Target, a bacterial multiubiquitin domain-containing protein: MAKDEYIIAVNATEYTLENETVTYEQVVKLAYPDAEIGGNNTFAVTFEHAKEPKQGTLAEGGSVQVKKRNTEFDVVPANRA

Starting antibody Fv, numbered sequentially along each chain: VH: QVQLQQSGADLVRPGASVKLSCTASGFTFTSLLIHWVKQRPEQGLEWIGRIFLDSGITKYAPKFQDKATLTADTSSNTAYLQLSSLTSEDTAVYYCGRLAKNGSWGQGTTLTVSS VL: DIVMTQSQKLMSTSVGDRVSITCKASQIVVTDVAWYQQKPGQSPKPLIYLASYRQTGVPDRFTGSGSGTDFTLTINNVQSDDLADYFCLQYLSKPFTFGAGTKLELK

Folding the sequences together gives this model.
């Protein structure tokens, strides 16, 4: 019954996840817990040290397979002035 | 509760190198992301860089890319900050820490670079 | 680099007062701001992350607010133990940068 642990970094903070597959929505909510996602609220999400692809951009509706350790995401609002 | 214990104060000559340590103690259940910060009275707090303790993967502030080298020993849960070609500008207190959520800082290591 | 400006270097207050310490970012940092307390000879103590979330063990008289570029740390019912330096940090964009600090002292 033990669950897998995946330790990722989002911006400056470590998070423990139970699933290798991490969605755009999950990452945005980790970075900004109060964010409303959808409509005019879009975010630029980049990642590195993931499985395949090892790095890139995570688009709305997409997901990334993370490693057990060291996958890193950077999340910023796309509409910042 | 992760505790960070830093190495003791050090006095070194200009031109030398020094290696400061930061050990996670108590217990560690996850990978640690350790940040390093320099503090001087006139220049305040400056972020040097960060390292994943288990893999040794690093990022540096551009100002410190040619001054600082971050390494880790995963078997002892210890991060290291190596400073090279020391000058008086390197005299400072150096902290290791976890930033943002679940933040914690070591007690600091005072480095004095003097002739 | 994003500059974090704490325009007040020194603030005088009395026990029981309400104090607001401000921090302004040179670029939008959303809510990726933390606040730290530091007393002489001690390491910084984490108070606030994500602009408004208290770290565990921080009394609720410390509150953080703000989004974008303008951030405030408010201390309600100031205690003598709250006399310290206070620093903001932005952690949206590397290199992460700190404000120069605001010292809080008794009148």
């Amino acid at each position: 019954m033990a669950k897998d642990e995946y330790i990722i970094a989002v911006n400056a903070t470590e998070y423990t996840l139970e699933n290798e597959t991490v969605t755009y929505e999950q990452v945005v909510k980790l970075a900004y817990p109060d964010a409303e996602i959808g409509g005019n609220n879009t975010f630029a999400v980049t990642f590195e040290h993931a499985k395949e692809p090892k790095q890139g951009t995570l688009a709305e509706g997409g997901s990334v397979q993370v490693k057990k350790r060291n996958t890193e995401f950077d999340v910023v609002p796309a509409n910042r002035a | 509760q992760v505790q960070l214990q830093q190495s003791g104060a050090d006095l070194v000559r200009p031109g030398a190198s020094v290696k400061l340590s930061c050990t996670a103690s108590g217990f560690t259940f996850t990978s640690l992301l350790i940040h390093w910060v320099k503090q001087r009275p006139e220049q305040g707090l400056e972020w040097i860089g960060r390292i994943f303790l288990d893999s040794g993967i690093t990022k540096y502030a551009p100002k410190f890319q040619d001054k600082a080298t971050l390494t880790a020993d995963t078997s002892s849960n210890t991060a290291y900050l190596q400073l090279s070609s020391l000058t008086s500008e390197d005299t400072a207190v150096y902290y290791c820490g976890r930033l943002a959520k679940n933040g914690s800082w070591g007690q600091g290591t005072t480095l004095t670079v003097s002739s | 680099d994003i500059v974090m400006t704490q325009s007040q270097k020194l603030m005088s207050t009395s026990v029981g007062d309400r104090v607001s310490i401000t921090c302004k970012a040179s670029q939008i940092v959303v809510t990726d701001v933390a606040w730290y307390q530091q007393k002489p000879g001690q390491s910084p103590k984490p108070l606030i992350y994500l602009a408004s979330y208290r770290q565990t063990g921080v009394p609720d008289r410390f509150t953080g607010s703000g989004s974008g570029t303008d951030f405030t740390l408010t201390i309600n019912n100031v205690q003598s133990d709250d006399l310290a330096d206070y620093f903001c940090l932005q952690y949206l964009s590397k290199p992460f940068t700190f404000g120069a600090g605001t010292k809080l002292e008794l009148k």

The target site combines strands carrying Ile7, Ala9, Glu14, Glu48, Glu72, Asp74 and Pro77 with loops carrying Asn11, Ala12, Tyr32, His49, Arg69 and Asn70. All structures here are modeled, so every effect on binding is a prediction. Each step starts from the best design so far, the parent.

## Step 1: VH 30 and 33

Problem: VH Thr30 grazes target Ile7 and Thr16; VH Leu33 packs against target Glu14 and shares a backbone hydrogen bond with it. What do Thr30→Leu and Leu33→Lys do to the interaction?

Solution: They are predicted to loosen it greatly. No reliable pose emerges to explain why, and the parent stays.

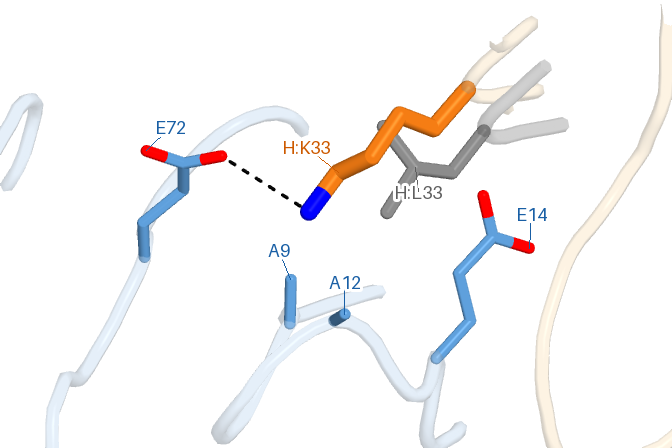
VH Leu33→Lys near target Ala12 and Glu14, with the old side chain gray, the new orange and the target blue. Throughout, dashed lines are the polar contacts of just the one model drawn; the discussion ignores those that don't recur across predictions.

## Step 2: VH 32 and 33

Problem: VH Leu32 brushes target Glu14, beside VH Leu33. Do Leu32→Val and Leu33→Val compromise recognition?

Solution: Yes, predicted recognition suffers, and both are dropped. The contacts persist, leaving the loss unexplained; perhaps shorter side chains fit less snugly.

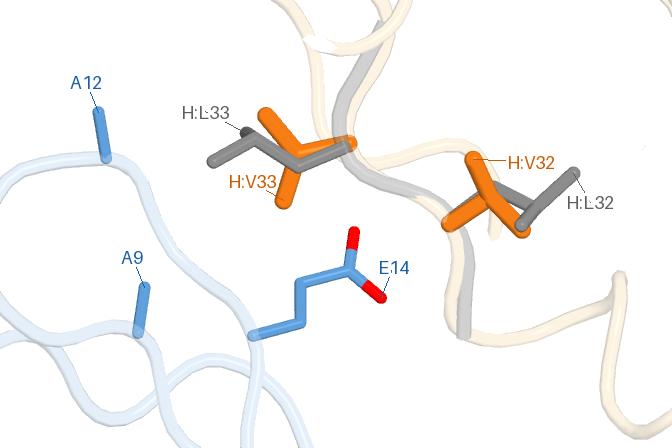
VH Leu32→Val and Leu33→Val near target Ala9, Ala12 and Glu14.

## Step 3: VH 33, VL 53 and 96

Problem: VH Leu33 meets target Glu14, VL Tyr53 touches target Pro33 and Asp34, and VL Phe96 covers target Ala12. Would Leu33→Lys, Tyr53→Val and Phe96→Trp raise or lower binding?

Solution: Lower it sharply, the prediction says. Without a dependable pose, no swap can be singled out. None is kept.

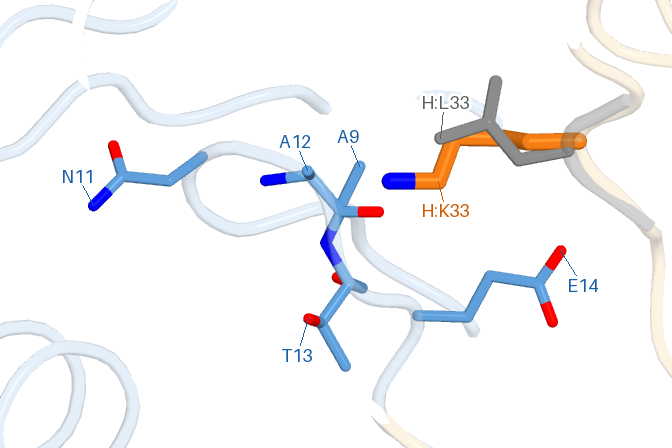
VH Leu33→Lys, overlaid on the parent's pose, near target Ala12 and Glu14.

## Step 4: VH 33 and 35, VL 96

Problem: VH Leu33 rests on target Glu14, while VH His35 skims target Ala12 and VL Phe96 packs against it. What follows from Leu33→Lys, His35→Leu and Phe96→Ala?

Solution: A much looser predicted interaction, again without a trustworthy pose, so the parent stays. Lysine recurs in three such results, suggesting this spot resists charge despite the nearby glutamate.

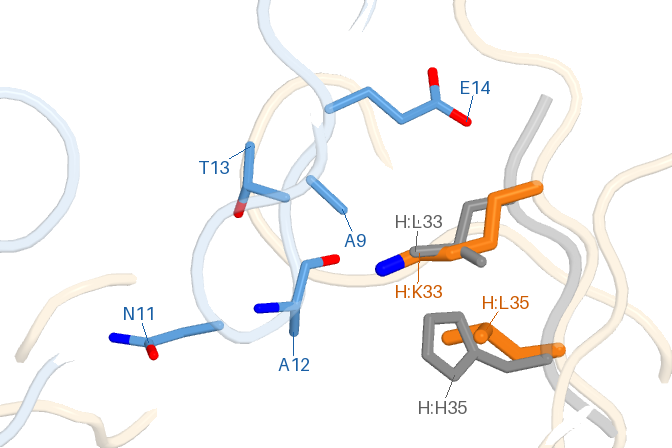
VH Leu33→Lys and His35→Leu, overlaid on the parent's pose, near target Ala12 and Glu14.

## Step 5: VH 52, VL 94

Problem: VH Phe52 lies against target Ala9 and Asn70; VL Lys94 forms salt bridges with target Glu72 and Asp74. Do Phe52→Arg and Lys94→Arg compromise recognition?

Solution: No, predicted recognition improves, and both carry forward. VH Arg52 pairs with target Glu72 and hydrogen-bonds to the backbone of target Ile7, Arg69, Asn70 and Thr71. VL Arg94 retains only the bridge to target Asp74. Arginine's reach and hydrogen-bond donors plausibly suit this acidic patch.

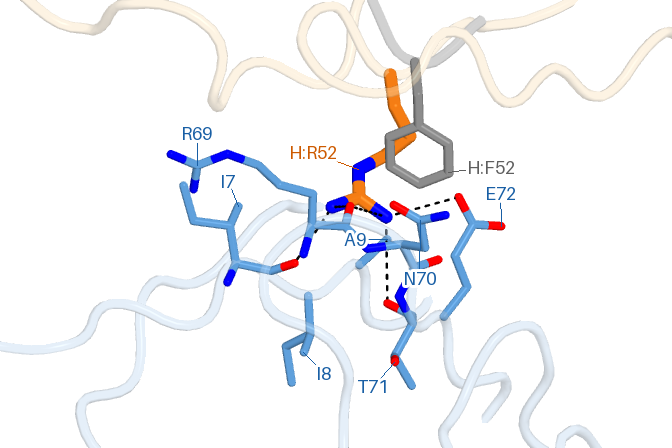
VH Phe52→Arg among target Ile7, Arg69, Asn70, Thr71 and Glu72.

## Step 6: VH 33 and 52, VL 30

Problem: VH Leu33 now spans target Ala12 to Glu14, VH Arg52 holds its hydrogen-bond network, and VL Val30 touches target Pro77. Would Leu33→Asn, Arg52→Thr and Val30→Leu raise or lower binding?

Solution: Lower it greatly, by prediction, so all are discarded. The pose is uncertain, though threonine is probably too short to replace arginine's contacts.

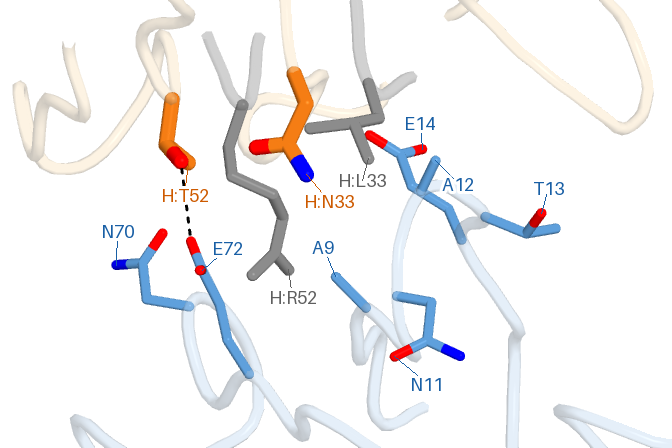
VH Arg52→Thr and Leu33→Asn near target Glu14, Asn70 and Glu72.

## Step 7: VH 52, VL 31 and 32

Problem: VH Arg52 pairs with target Glu72. VL Thr31 grazes target Tyr32, which VL Asp32 hydrogen-bonds. What do Arg52→Trp, Thr31→Ile and Asp32→Asn do?

Solution: Nothing notable; the predicted interaction holds, and the parent stays. VH Trp52 covers target Ile7 to Ala9 and hydrogen-bonds to target Glu72, perhaps offsetting the lost network. Both new VL residues pack against target Tyr32.

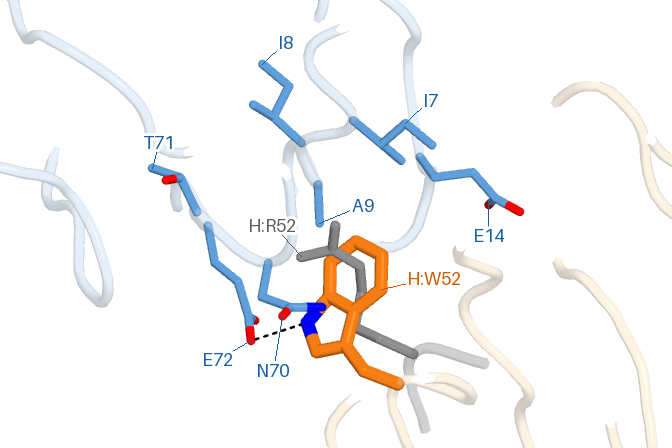
VH Arg52→Trp among target Ile7, Ala9, Asn70 and Glu72.

## Step 8: VH 57, 99 and 100

Problem: VH Ile57 packs against target His49 and Asn70; VH Leu99 and Ala100 skim target Ala12 and Thr13. Do Ile57→Glu, Leu99→Gln and Ala100→Val compromise recognition?

Solution: Yes, severely in the prediction, and none survives. No firm pose emerges, but glutamate might be repelled by target Glu48 and Glu72.

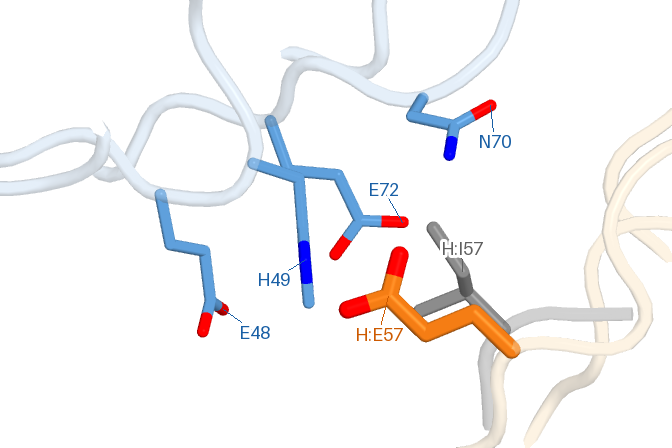
VH Ile57→Glu, overlaid on the parent's pose, near target Glu48, His49, Asn70 and Glu72.

## Step 9: VH 52, VL 91 and 96

Problem: VH Arg52 binds target Glu72 and nearby backbone; VL Tyr91 and Phe96 flank target Ala12. Would Arg52→Trp, Tyr91→His and Phe96→Tyr raise or lower binding?

Solution: Raise it, the prediction says, and all three join the parent. Tryptophan sits as in step 7, and both new VL rings still touch target Ala12. Their added polarity may help, but no swap is isolated.

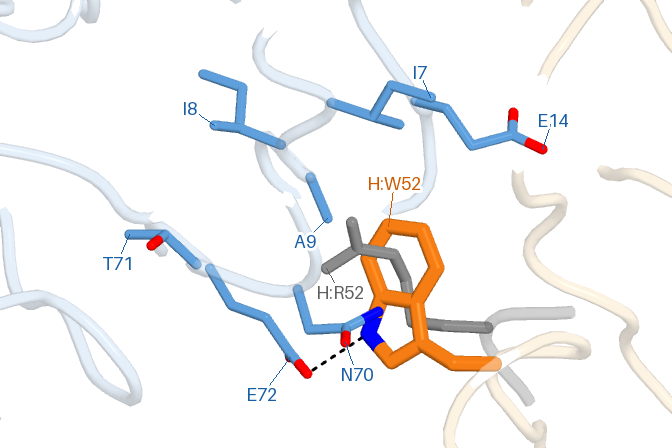
VH Arg52→Trp beside target Ile7, Ile8, Ala9 and Glu72.

## Step 10: VH 32 and 57, VL 30

Problem: VH Leu32 brushes target Glu14, VH Ile57 meets target His49 and Asn70, and VL Val30 touches target Tyr32 and Pro77. What do Leu32→Ile, Ile57→Ala and Val30→Thr do?

Solution: They loosen the modeled interaction and are dropped. VH Ala57 makes no lasting contact and VL Thr30 leaves target Tyr32, so reduced packing is a likely cause.

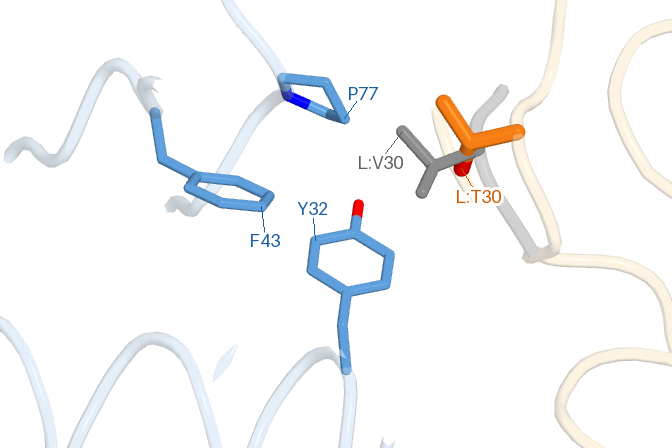
VL Val30→Thr near target Tyr32, Phe43 and Pro77.

## Step 11: VH 33, VL 30

Problem: VH Leu33 leans on target Glu14, and VL Val30 on target Tyr32 and Pro77. Do Leu33→Ile and Val30→Ala compromise recognition?

Solution: No, predicted recognition is about the same, and the parent stays. VH Ile33 trades packing for a backbone hydrogen bond to target Glu14; VL Ala30 keeps both contacts. Both swaps stay nonpolar, which may explain the tolerance.

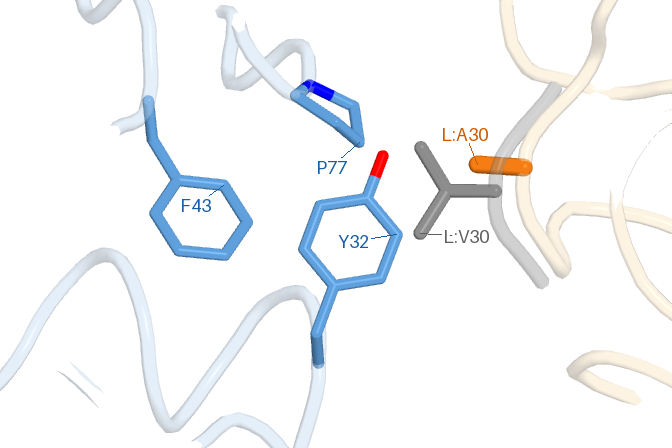
VL Val30→Ala near target Tyr32, Phe43 and Pro77.

## Step 12: VH 57, VL 94

Problem: VH Ile57 contacts target His49 and Asn70; VL Arg94 pairs with target Asp74. Would Ile57→Val and Arg94→Leu raise or lower binding?

Solution: Lower it steeply, by prediction, so neither is kept. VH Val57 loses target His49, and VL Leu94 has no stable contact. Leaving target Asp74 without its partner probably contributes.

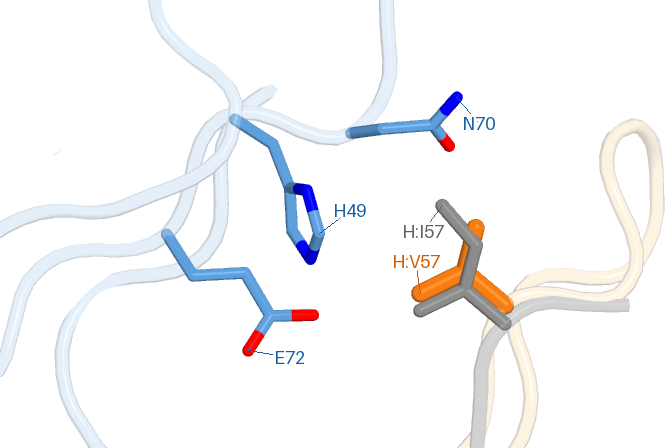
VH Ile57→Val near target His49, Asn70 and Glu72.

## Step 13: VL 94 and 96

Problem: VL Arg94 bridges to target Asp74, and VL Tyr96 covers target Ala12. What do Arg94→Tyr and Tyr96→Asp do?

Solution: They loosen the predicted interaction greatly, and the parent stays. Both newcomers only graze the target. Removing a positive charge and adding a negative one likely suits this acidic surface poorly.

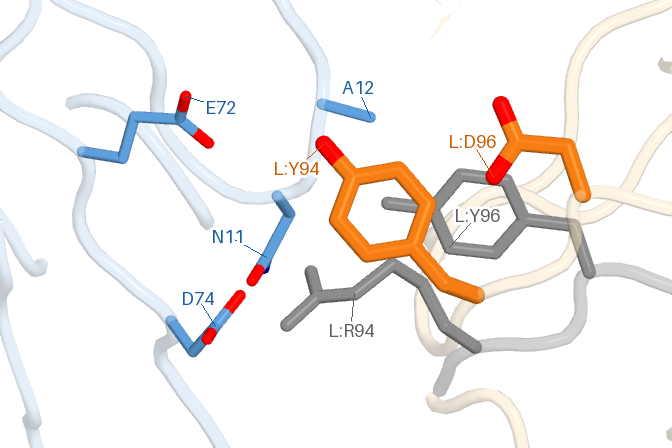
VL Arg94→Tyr and Tyr96→Asp near target Ala12, Glu72 and Asp74.

## Step 14: VH 32, VL 32

Problem: VH Leu32 hardly reaches target Glu14; VL Asp32 packs against and hydrogen-bonds to target Tyr32. Do Leu32→Pro and Asp32→Asn compromise recognition?

Solution: No, predicted recognition improves, and both carry forward. VH Pro32 packs against target Ile7 and Arg69, perhaps by reshaping its loop. VL Asn32 hydrogen-bonds to target Asn11 and Tyr32, and VL His91 reaches the backbone of target Asn11. Either swap could be responsible.

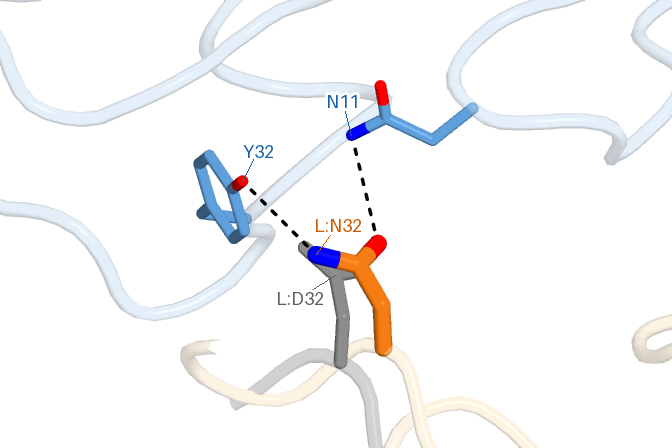
VL Asp32→Asn beside target Asn11 and Tyr32.

## Step 15: VH 33, VL 31

Problem: VH Leu33 packs against target Glu14; VL Thr31 skims target Ala31 and Tyr32. Would Leu33→His and Thr31→Ile raise or lower binding?

Solution: Lower it, the prediction says, and both are dropped. VH His33 keeps target Glu14 and VL Ile31 packs against target Tyr32, but VH Pro32 and Trp52 lose target Arg69. Histidine may disturb its neighbors.

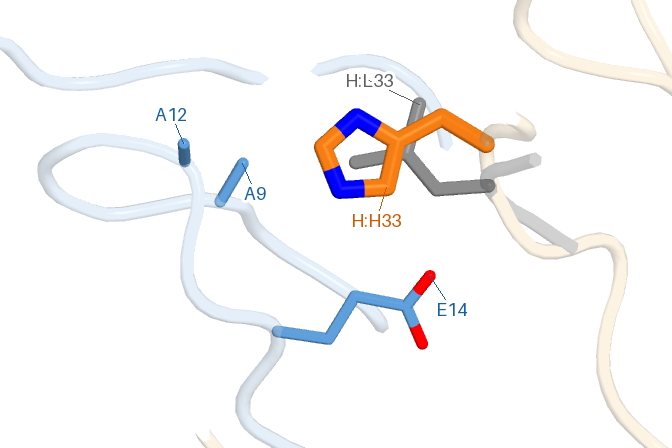
VH Leu33→His near target Ala9, Ala12 and Glu14.

## What the target asks for

The best design comes from step 14: VH: QVQLQQSGADLVRPGASVKLSCTASGFTFTSPLIHWVKQRPEQGLEWIGRIWLDSGITKYAPKFQDKATLTADTSSNTAYLQLSSLTSEDTAVYYCGRLAKNGSWGQGTTLTVSS VL: DIVMTQSQKLMSTSVGDRVSITCKASQIVVTNVAWYQQKPGQSPKPLIYLASYRQTGVPDRFTGSGSGTDFTLTINNVQSDDLADYFCLQHLSRPYTFGAGTKLELK

It carries VH Leu32→Pro and Phe52→Trp, with VL Asp32→Asn, Tyr91→His, Lys94→Arg and Phe96→Tyr. Its modeled interface is confident, and its predicted binding far exceeds the start's.

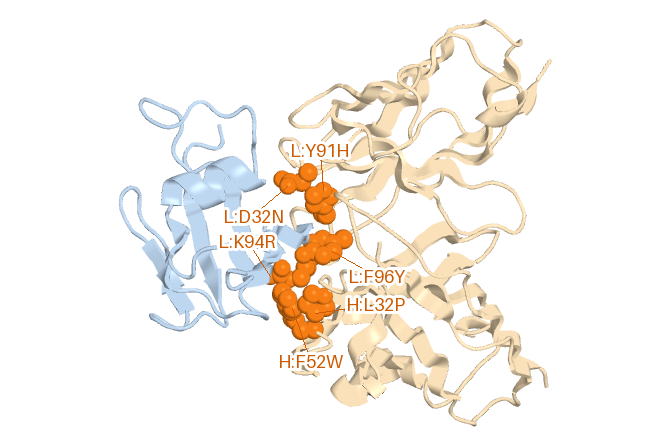
The final complex, target pale blue and binder pale orange, with changed side chains as orange spheres.

Although no swap is tested alone, the predictions favor a large hydrogen-bond donor, tryptophan or arginine, at VH 52, and a positive charge at VL 94 facing target Asp74. They favor leucine or isoleucine at VH 33, isoleucine at VH 57 and a small nonpolar residue at VL 30. Proline at VH 32 accompanies asparagine at VL 32, while histidine at VL 91 and tyrosine at VL 96 meet target Asn11 and Ala12. VH Arg50, Lys59 and Arg98, never swapped, pair with target Glu72, Glu48 and Glu14, respectively.

The predictions disfavor polar or charged side chains at VH 33, shorter ones at VH 52 or 57, acids at VH 57 or VL 96, and losing the charge at VL 94.